The target was a NifU family protein with this sequence: MSMNEKISKVLSEKVNPVLASHFGGIKLTKFENGIAYVKMTGECSTCPSAQFIIEDVVKGIVMQEVPEVKDIVLDMSVDEELLDMARKILNKEKR

The starting binder was a nanobody with this sequence: QVKLEESGGGLVQAGGSLRLSCAASERILGIIIMAWFRQAPGAEREFVAVIWWRSGVTYYADSVKGRFTISRDNAKVTVYLQMNNLKREDTAVYFCAVRTEPSSTFGESTFRYWGQGTQVTVSS

This is the structural model for those sequences.
Amino acid sequence: MSMNEKISKVLSEKVNPVLASHFGGIKLTKFENGIAYVKMTGECSTCPSAQFIIEDVVKGIVMQEVPEVKDIVLDMSVDEELLDMARKILNKEKR
Amino acid sequence: QVKLEESGGGLVQAGGSLRLSCAASERILGIIIMAWFRQAPGAEREFVAVIWWRSGVTYYADSVKGRFTISRDNAKVTVYLQMNNLKREDTAVYFCAVRTEPSSTFGESTFRYWGQGTQVTVSS
């Protein structure tokens, strides 16, 4: 099982169930040099007030279950699907 | 000086239940996590359950998931551990701990305040 698969499994099976009643979910975007980059999904994906709590919870669980992960970074970038939709809207309005 | 005081330990038959409590002697500022750890004879201290103080999110070691429930009372600065369906393997000294600074793991070195421990003994 690759590190990406192992981390994603922990997120889906252990992290997301505990976040679901309080916040949205979280997904792995990449794992490089011991750092897992993660992105919020769902309703609170852009809630800055929740960011510190989510980072602490995700770090605690993931690094407990996958010791090879040295750090977690919350990626605040916009979902590519949302970005593509925004680009289509802006292009239509310009025409 | 902050002191954590556990209570509720004792001797119980396998399949039984106990409820542990841990209270702080005075207000602790900046609580991030309150947690329960345990140490069986001859073993290293291990994580049992945590509760993130502000959000109420909980997380459990696999060995106790579904049997133990951590909860809190923010006003009293008190954390509880309801232990159901106890097994001989749960025999240990149980410690309450508080973390007030961000950290990367549930390692015991990341927790600033500790209780003295309360003994739980599960007989066959």

The site lay on a mostly helical surface of the target, comprising residues between Lys14 and Phe23 and between Ser49 and Glu65. Residues are numbered sequentially along each chain, not by an antibody scheme, and all edits were made in the binder. All structures and binding effects were computed and would need confirmation by experiment. The starting nanobody, which could not be placed reliably on the target, served as the first parent sequence.

## Candidate 1: positions 59 and 105

Swapping in p.Tyr59Ser and p.Thr105Asn was predicted to leave the nanobody a weaker binder. The edits removed an aromatic ring from CDR2 and put an amide into CDR3. Neither version had a reliable binding geometry, so no contact could explain the decline.

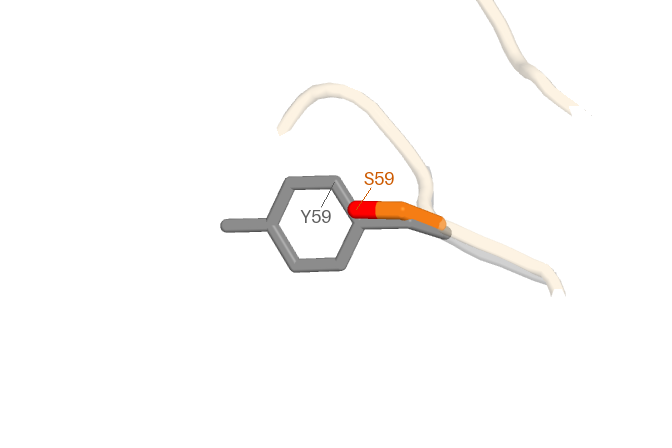
The p.Tyr59Ser edit, with the old binder laid onto the new pose, shows the old side chain in gray and the new in orange, while target residues, blue in other close-ups, are too distant to appear. Only one of the repeated predictions is pictured each time, with dashes for its possible hydrogen bonds; some don't hold up in repeat predictions, and the text doesn't count them.

## Candidate 2: positions 55 and 105

The variant with p.Ser55Val and p.Thr105Ile was annotated as affinity-preserving in the prediction. Both edits exchanged a hydroxyl-bearing side chain for a branched hydrocarbon, but the placement remained uncertain and the parent sequence was retained.

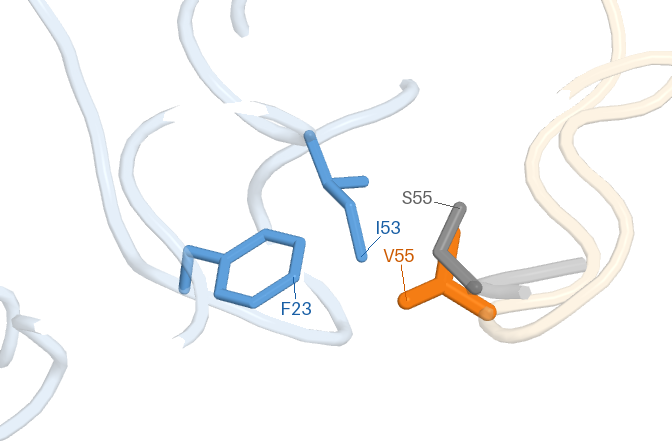
The p.Ser55Val edit is shown with target Phe23 and Ile53.

## Candidate 3: positions 52 and 57

Relative to the parent sequence, p.Trp52Phe with p.Val57Ser was predicted to be detrimental to binding. Both edits reduced the nonpolar surface of CDR2, although without a dependable model the loss could not be traced to a contact.

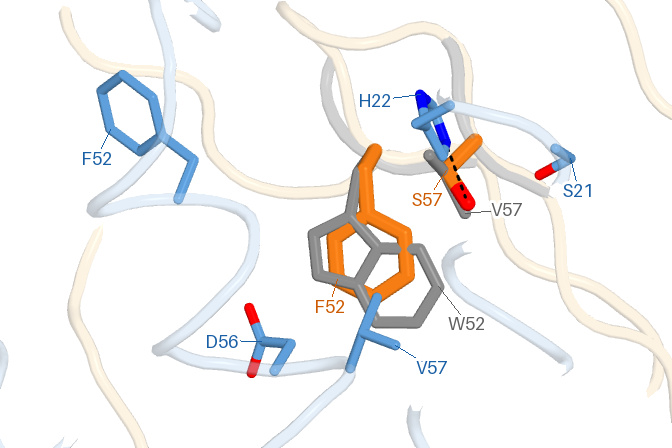
The p.Trp52Phe and p.Val57Ser edits are shown with target His22, Phe52, Asp56 and Val57, the old binder laid onto the new pose.

## Candidate 4: positions 29 and 105

Predicted binding after p.Leu29Glu and p.Thr105Ser was tentatively improved, and the nanobody now took up a defined position. Glu29 in CDR1 made no consistent contact, while Ser105 in CDR3 grazed target Gly60 and Gln64. A small side chain may have let CDR3 settle against the helix, but the two effects could not be separated. This candidate became the parent sequence.

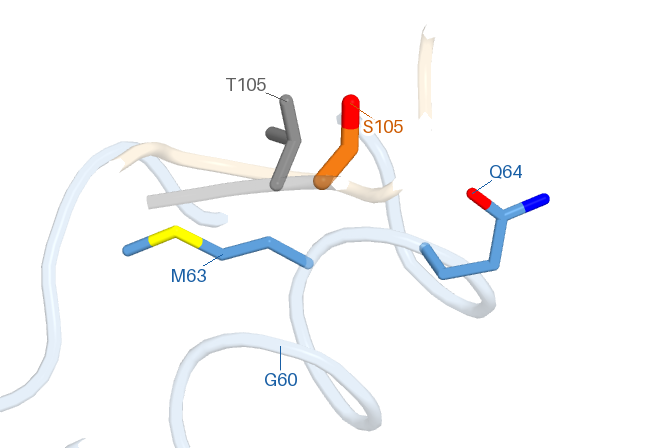
The p.Thr105Ser edit is shown with target Gly60, Met63 and Gln64.

## Candidate 5: positions 106 and 107

Introducing p.Phe106Trp and p.Gly107Ile gave a weaker binder in the model, with no reliable placement. In the parent sequence, Phe106 lay against target Gly60, Ile61 and Gln64 and formed a backbone hydrogen bond to Gln64, which Gly107 also brushed. A glycine in a helix leaves a shallow hollow, and the one at target Gly60 may have accommodated a phenyl ring better than an indole. Isoleucine could also have restricted the loop.

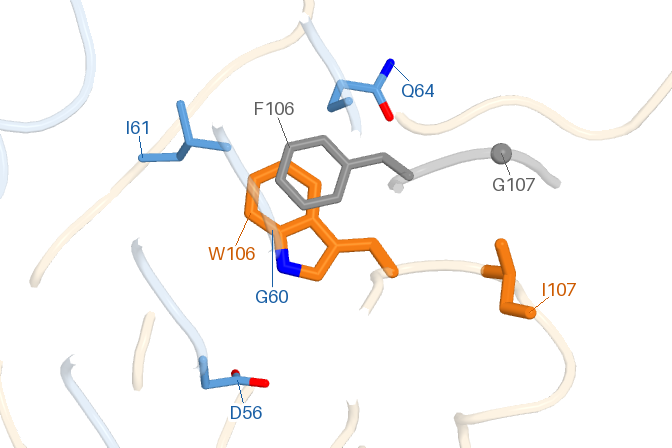
The p.Phe106Trp and p.Gly107Ile edits are shown with target Asp56, Gly60, Ile61 and Gln64.

## Candidate 6: positions 104 and 105

The variant with p.Ser104Tyr and p.Ser105Asp was classed as strongly affinity-lowering in the prediction. Ser104 had rested on target Met63, and Ser105 had lightly touched target Gly60 and Gln64. The variant lost this defined arrangement, perhaps because a large ring or a carboxylate, which is costly to strip of water, fitted poorly so near the helix.

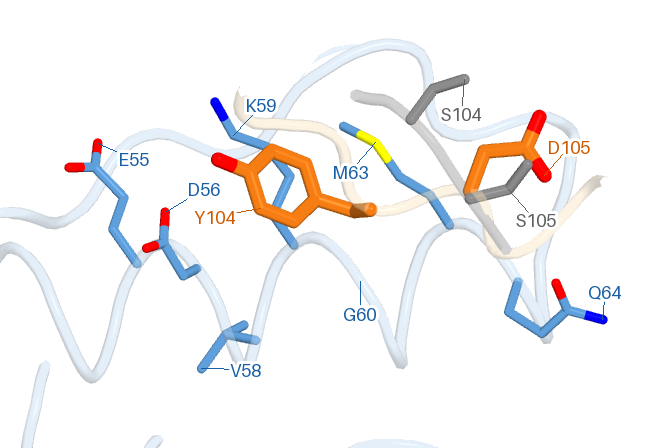
The p.Ser104Tyr and p.Ser105Asp edits, laid onto the earlier pose, are shown with target Lys59, Gly60, Met63 and Gln64.

## Candidate 7: positions 55 and 57

Together, p.Ser55Leu and p.Val57Leu were predicted to be beneficial for binding. In CDR2, Ser55 had only skimmed target Ile53, whereas Leu55 packed against both Ile53 and Phe23. Leu57 kept the contact with target Val18 and exchanged target Val57 for His22. The longer side chains plausibly covered this hydrophobic patch more fully.

Elsewhere, binder Arg54 gained packing on target Ile53 and binder Tyr59 on target Val18, although binder Asp62 approached the like-charged target Glu65. Both leucines were carried forward.

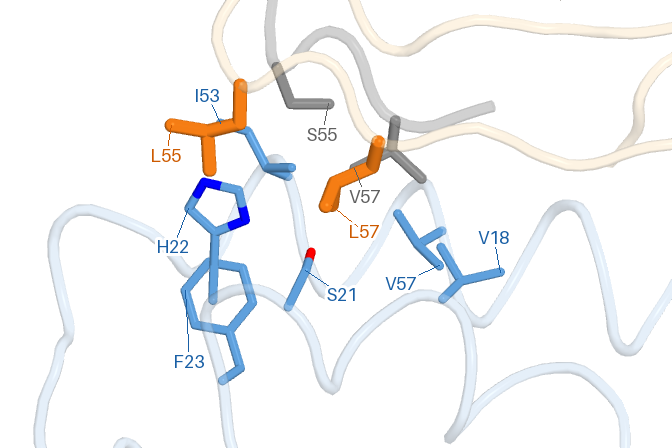
The p.Val57Leu and p.Ser55Leu edits are shown with target Val18, His22, Phe23, Ile53 and Val57.

## Candidate 8: positions 32, 102 and 103

Computed binding after p.Ile32Leu, p.Pro102Lys and p.Ser103Ala was tentatively improved. Ile32 in CDR1 and Pro102 in CDR3 had made only slight contact with target Asp56. Their replacements both packed on target Phe52 and Asp56, and Lys102 formed a salt bridge with target Glu55. Ala103 preserved the hydrogen bond to Asp56, which came from the backbone and needed no hydroxyl.

Binder Leu55 also gained a backbone hydrogen bond to target His22. Binder Asp62 moved clear of target Glu65, and binder Phe47 lost its packing on target Gln64. Better coverage of the exposed target Phe52 may have helped, though no edit was isolated. All three entered the parent sequence.

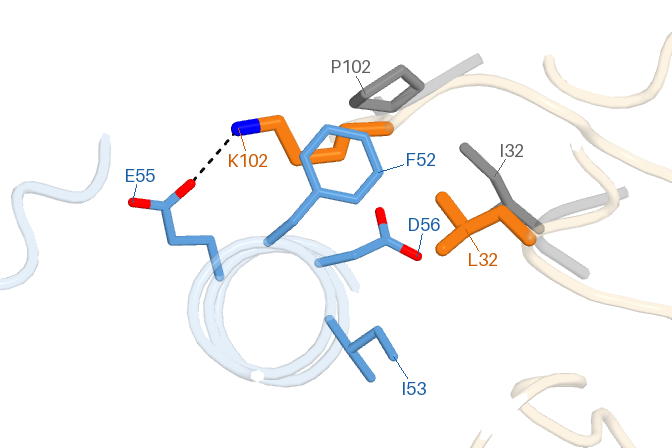
The p.Pro102Lys and p.Ile32Leu edits are shown with target Phe52, Ile53, Glu55 and Asp56.

## Candidate 9: positions 58 and 106

Swapping in p.Thr58Leu and p.Phe106Gln was expected to leave a much weaker binder, and the placement became unreliable. Thr58 had only brushed target Val18, whereas Phe106 had covered target Gly60 and Ile61. Replacing that ring with a flexible, polar amide was the more plausible cause.

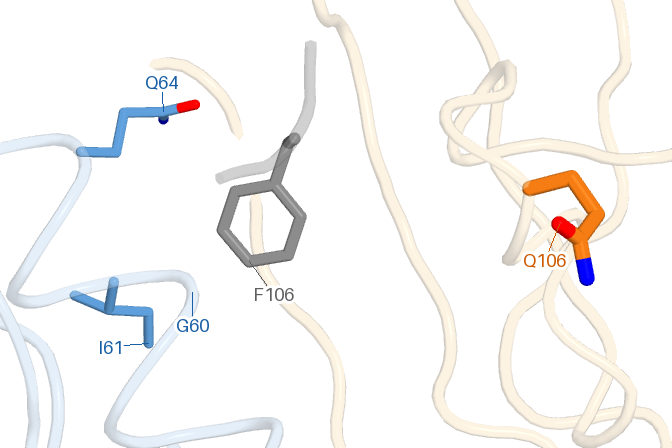
The p.Phe106Gln edit, laid onto the earlier pose, is shown with target Gly60, Ile61 and Gln64.

## Candidate 10: positions 58 and 104

The prediction marked p.Thr58Asn with p.Ser104Leu as affinity-lowering. Asn58 still grazed target Val18, and Leu104 lay on target Met63 as serine had, so the added bulk found no new partner. Binder Trp52 gained packing on target Asp56, but binder Leu55 lost its hydrogen bond to target His22, which may have contributed to the decline.

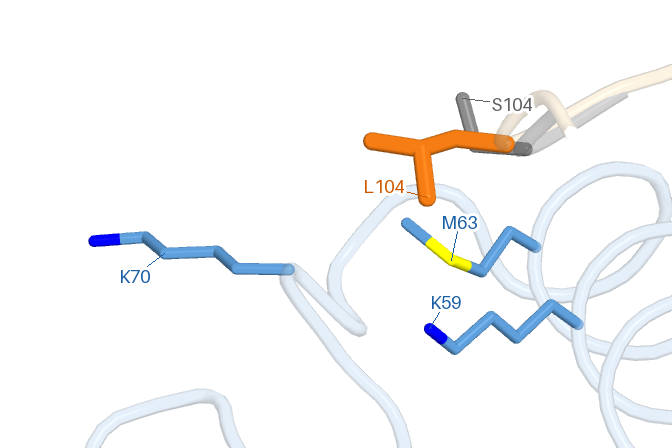
The p.Ser104Leu edit is shown with target Lys59, Met63 and Lys70.

## Candidate 11: positions 55 and 57

Relative to the parent sequence, p.Leu55Val with p.Leu57Ile was predicted to be highly detrimental. Val55 kept the contacts of leucine, and Ile57 added target Phe23 and Val57 to its partners. Although binder Trp52 gained packing on target Asp56, binder Arg54 lost a hydrogen bond to the backbone of target Ser49. Binder Tyr59 also left target Val18, and binder Phe106 left target Ile61. Side chains that branch next to the backbone may have shifted the binder enough to spoil contacts elsewhere.

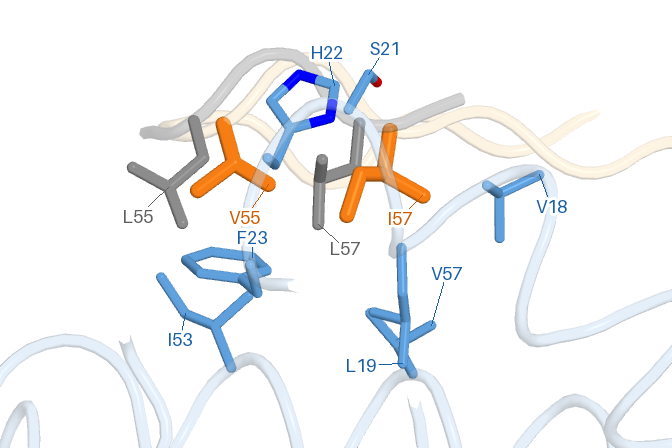
The p.Leu57Ile and p.Leu55Val edits are shown with target Val18, His22, Phe23, Ile53 and Val57.

## Candidate 12: positions 99, 103 and 106

Predicted binding after p.Arg99Ile, p.Ala103Met and p.Phe106Tyr was sharply reduced, and no dependable placement remained. Arg99 had formed a salt bridge with target Asp56, which isoleucine could not replace. Methionine added bulk where the backbone of Ala103 had bonded to the same aspartate, and tyrosine added a hydroxyl to the ring that had covered target Gly60 and Ile61. Any of these could have been responsible.

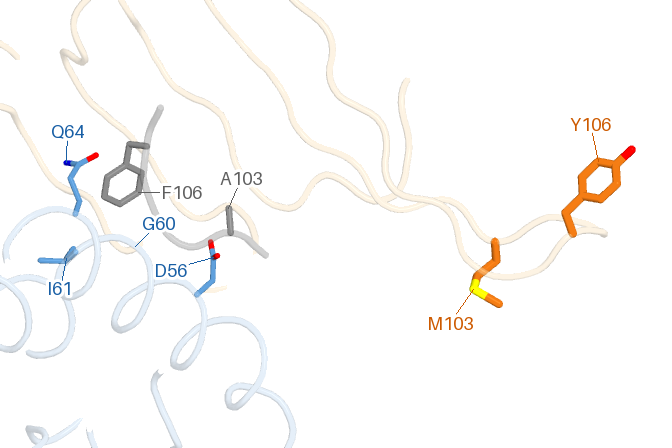
The p.Phe106Tyr and p.Ala103Met edits, laid onto the earlier pose, are shown with target Asp56, Gly60, Ile61 and Gln64.

## Candidate 13: positions 31 and 33

Introducing p.Ile31Leu and p.Ile33Ala gave a stronger binder in the model. Position 31 had no consistent target contact before or after, and Ala33 gave up a slight touch on target Asp56. The gains appeared at other binder residues: Leu32 packed on target Ile53, Trp52 on target Asp56 and Ser105 on target Gln64. The CDR1 edits therefore seemed to act indirectly, perhaps by letting the loops settle closer. This candidate became the parent sequence.

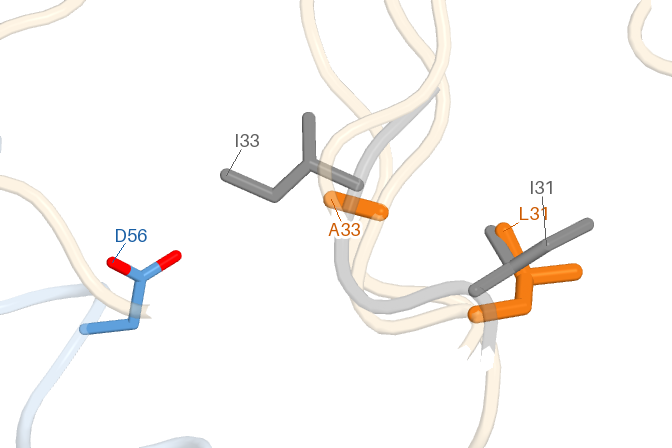
The p.Ile33Ala and p.Ile31Leu edits are shown with target Asp56.

## Candidate 14: positions 30 and 107

The variant with p.Gly30Asn and p.Gly107His was annotated as affinity-preserving in the prediction. Position 30 remained without a steady partner, and His107 brushed target Gln64 as glycine had. Both positions appeared peripheral enough to accept these larger side chains, but the parent sequence was kept.

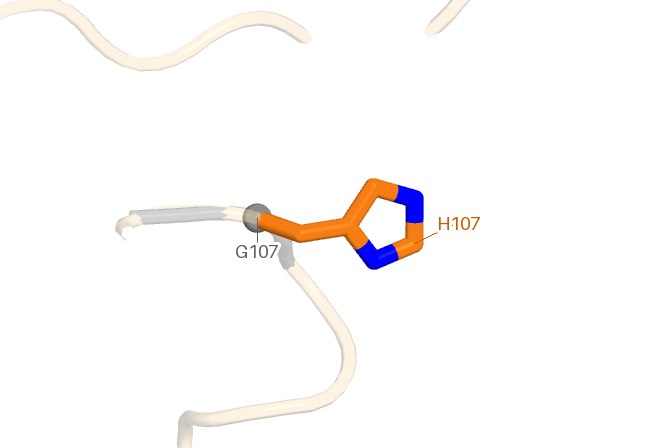
The p.Gly107His edit is shown with no target residue near enough to be drawn.

## Candidate 15: positions 52 and 54

Together, p.Trp52Tyr and p.Arg54Met were predicted to be highly detrimental to binding. Like tryptophan, Tyr52 packed on target Ile53, Asp56 and Val57 and hydrogen-bonded to Asp56. Met54 packed on target Ser49 and Ile53 but could not donate the hydrogen bond that arginine had made to the Ser49 backbone. That loss, the smaller ring at position 52, or both may have accounted for the result.

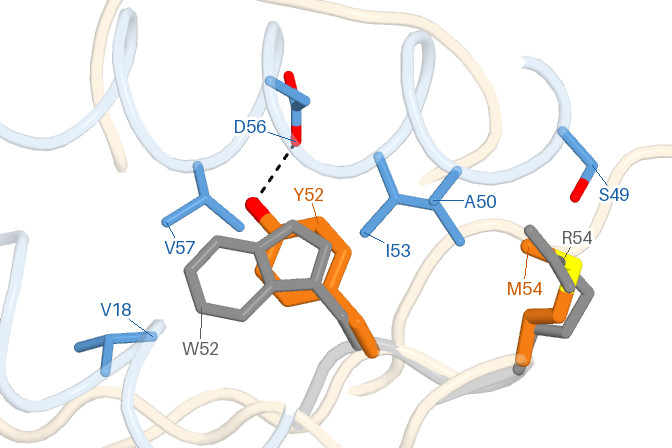
The p.Trp52Tyr and p.Arg54Met edits are shown with target Ser49, Ile53, Asp56 and Val57.

## Candidate 16: positions 30 and 100

Computed binding after p.Gly30Asn and p.Thr100Leu was greatly reduced. Neither position had a steady target contact before or after. However, binder Lys102 lost its hold on target Phe52 and Glu55, and binder Leu55 lost its hydrogen bond to target His22, while binder Tyr59 gained one to target Glu65. A change in loop shape was possible, but the contacts did not reveal its origin.

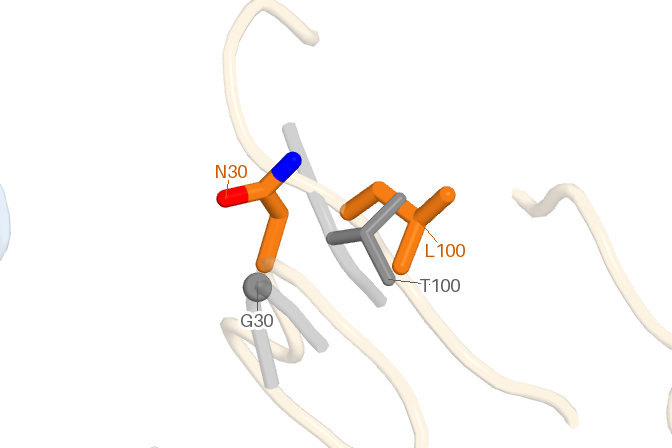
The p.Gly30Asn and p.Thr100Leu edits are shown with no target residue near enough to be drawn.

## Candidate 17: positions 102 and 107

Swapping in p.Lys102Tyr and p.Gly107Asn was expected to leave a much weaker binder. Tyr102 still packed on target Phe52 and Asp56, but lacked both the salt bridge to target Glu55 and the like-charge approach to target Lys59. Asn107 lost the light contact with target Gln64. Although binder Tyr59 gained a hydrogen bond to target Glu65, binder Leu32 came away from target Phe52 and Ile53, and binder Ser105 no longer packed on Gln64. The bulky ring may have displaced Leu32.

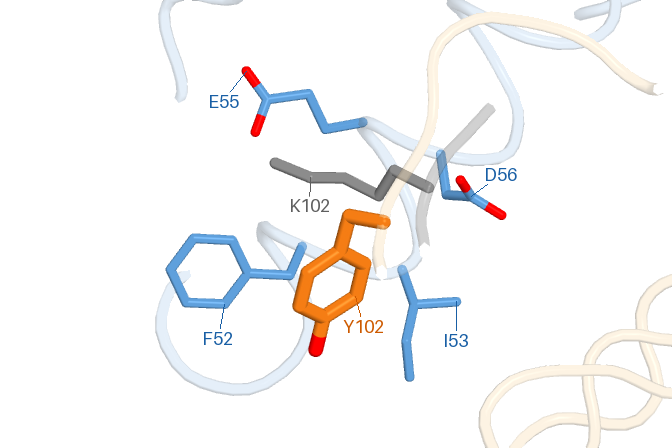
The p.Lys102Tyr edit is shown with target Phe52, Ile53, Glu55 and Asp56.

## Candidate 18: positions 100 and 102

The prediction classed p.Thr100Leu with p.Lys102Pro as affinity-preserving, and the parent sequence was retained. Leu100 now grazed target Phe52, and Pro102 packed on target Phe52, Glu55 and Asp56. The salt bridge was gone, but so was the like charge near target Lys59, and binder Ala103 gained a main-chain hydrogen bond with target Gly60.

The salt bridge thus appeared dispensable in this setting. Because p.Thr100Leu was tolerated here and p.Gly30Asn in candidate 14, their poor joint result in candidate 16 suggested that each depended on its context.

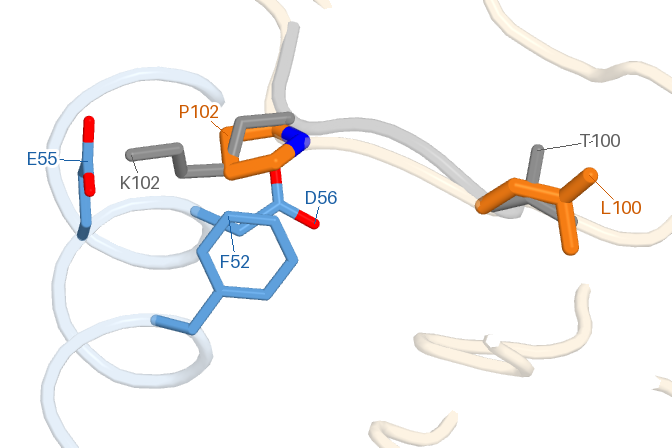
The p.Lys102Pro and p.Thr100Leu edits are shown with target Phe52, Glu55 and Asp56.

## Candidate 19: positions 52, 55 and 106

Relative to the parent sequence, the combination of p.Trp52Ile, p.Leu55Tyr and p.Phe106Ser was predicted to be highly detrimental, and no reliable placement survived. Isoleucine could not reproduce the hydrogen bond from Trp52 to target Asp56, and serine offered no ring to cover target Gly60 and Ile61. Tyrosine may also have been too large for the space Leu55 had occupied among target His22, Phe23 and Ile53.

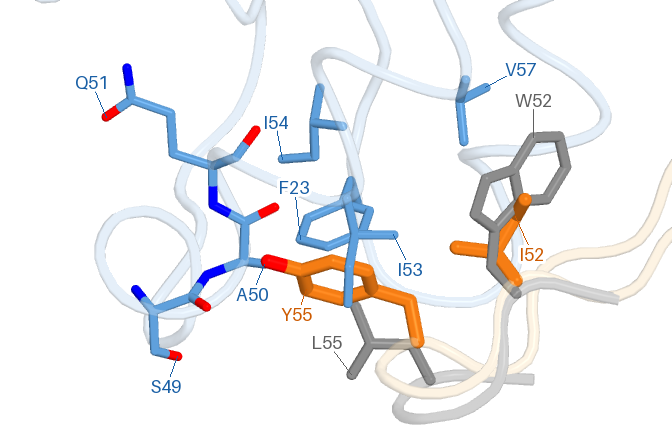
The p.Leu55Tyr and p.Trp52Ile edits, laid onto the earlier pose, are shown with target Phe23, Ser49, Ile53 and Val57.

## The final design and its interface

The best design was candidate 13, which had this sequence: QVKLEESGGGLVQAGGSLRLSCAASERIEGLLAMAWFRQAPGAEREFVAVIWWRLGLTYYADSVKGRFTISRDNAKVTVYLQMNNLKREDTAVYFCAVRTEKASSFGESTFRYWGQGTQVTVSS

It carried p.Leu29Glu, p.Ile31Leu, p.Ile32Leu, p.Ile33Ala, p.Ser55Leu, p.Val57Leu, p.Pro102Lys, p.Ser103Ala and p.Thr105Ser. It was predicted to bind far better than the starting nanobody, through a confidently modelled interface.

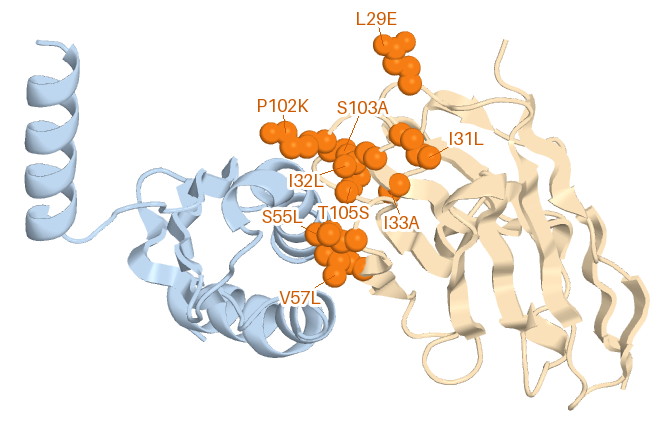
The final complex is shown with the target in pale blue, the binder in pale orange and the side chains that differ from the start as orange spheres.

The predictions favored hydrophobic coverage by all three loops. Leucines at binder positions 55 and 57 covered target Val18, His22, Phe23 and Ile53, with binder Tyr59 against target Val18 and Ile61. Binder Leu32 lay on target Phe52 and Ile53, and binder Phe106 on target Gly60 and Ile61, with small residues at 103 to 105 keeping CDR3 close to the helix.

Polar contacts centered on target Asp56, which was engaged by binder Trp52, Arg99 and the backbone of Ala103. Binder Arg54 bonded to the backbone of target Ser49, and framework Asp62 paired with target Lys14. Binder position 102 accepted lysine or, alongside Leu100, proline.

The predictions disfavored replacing binder Trp52, Arg54, Arg99 or Phe106, exchanging the CDR2 leucines for valine and isoleucine, and placing bulky side chains at 102 to 104. Since every candidate combined edits, these preferences remained inferences about the individual positions.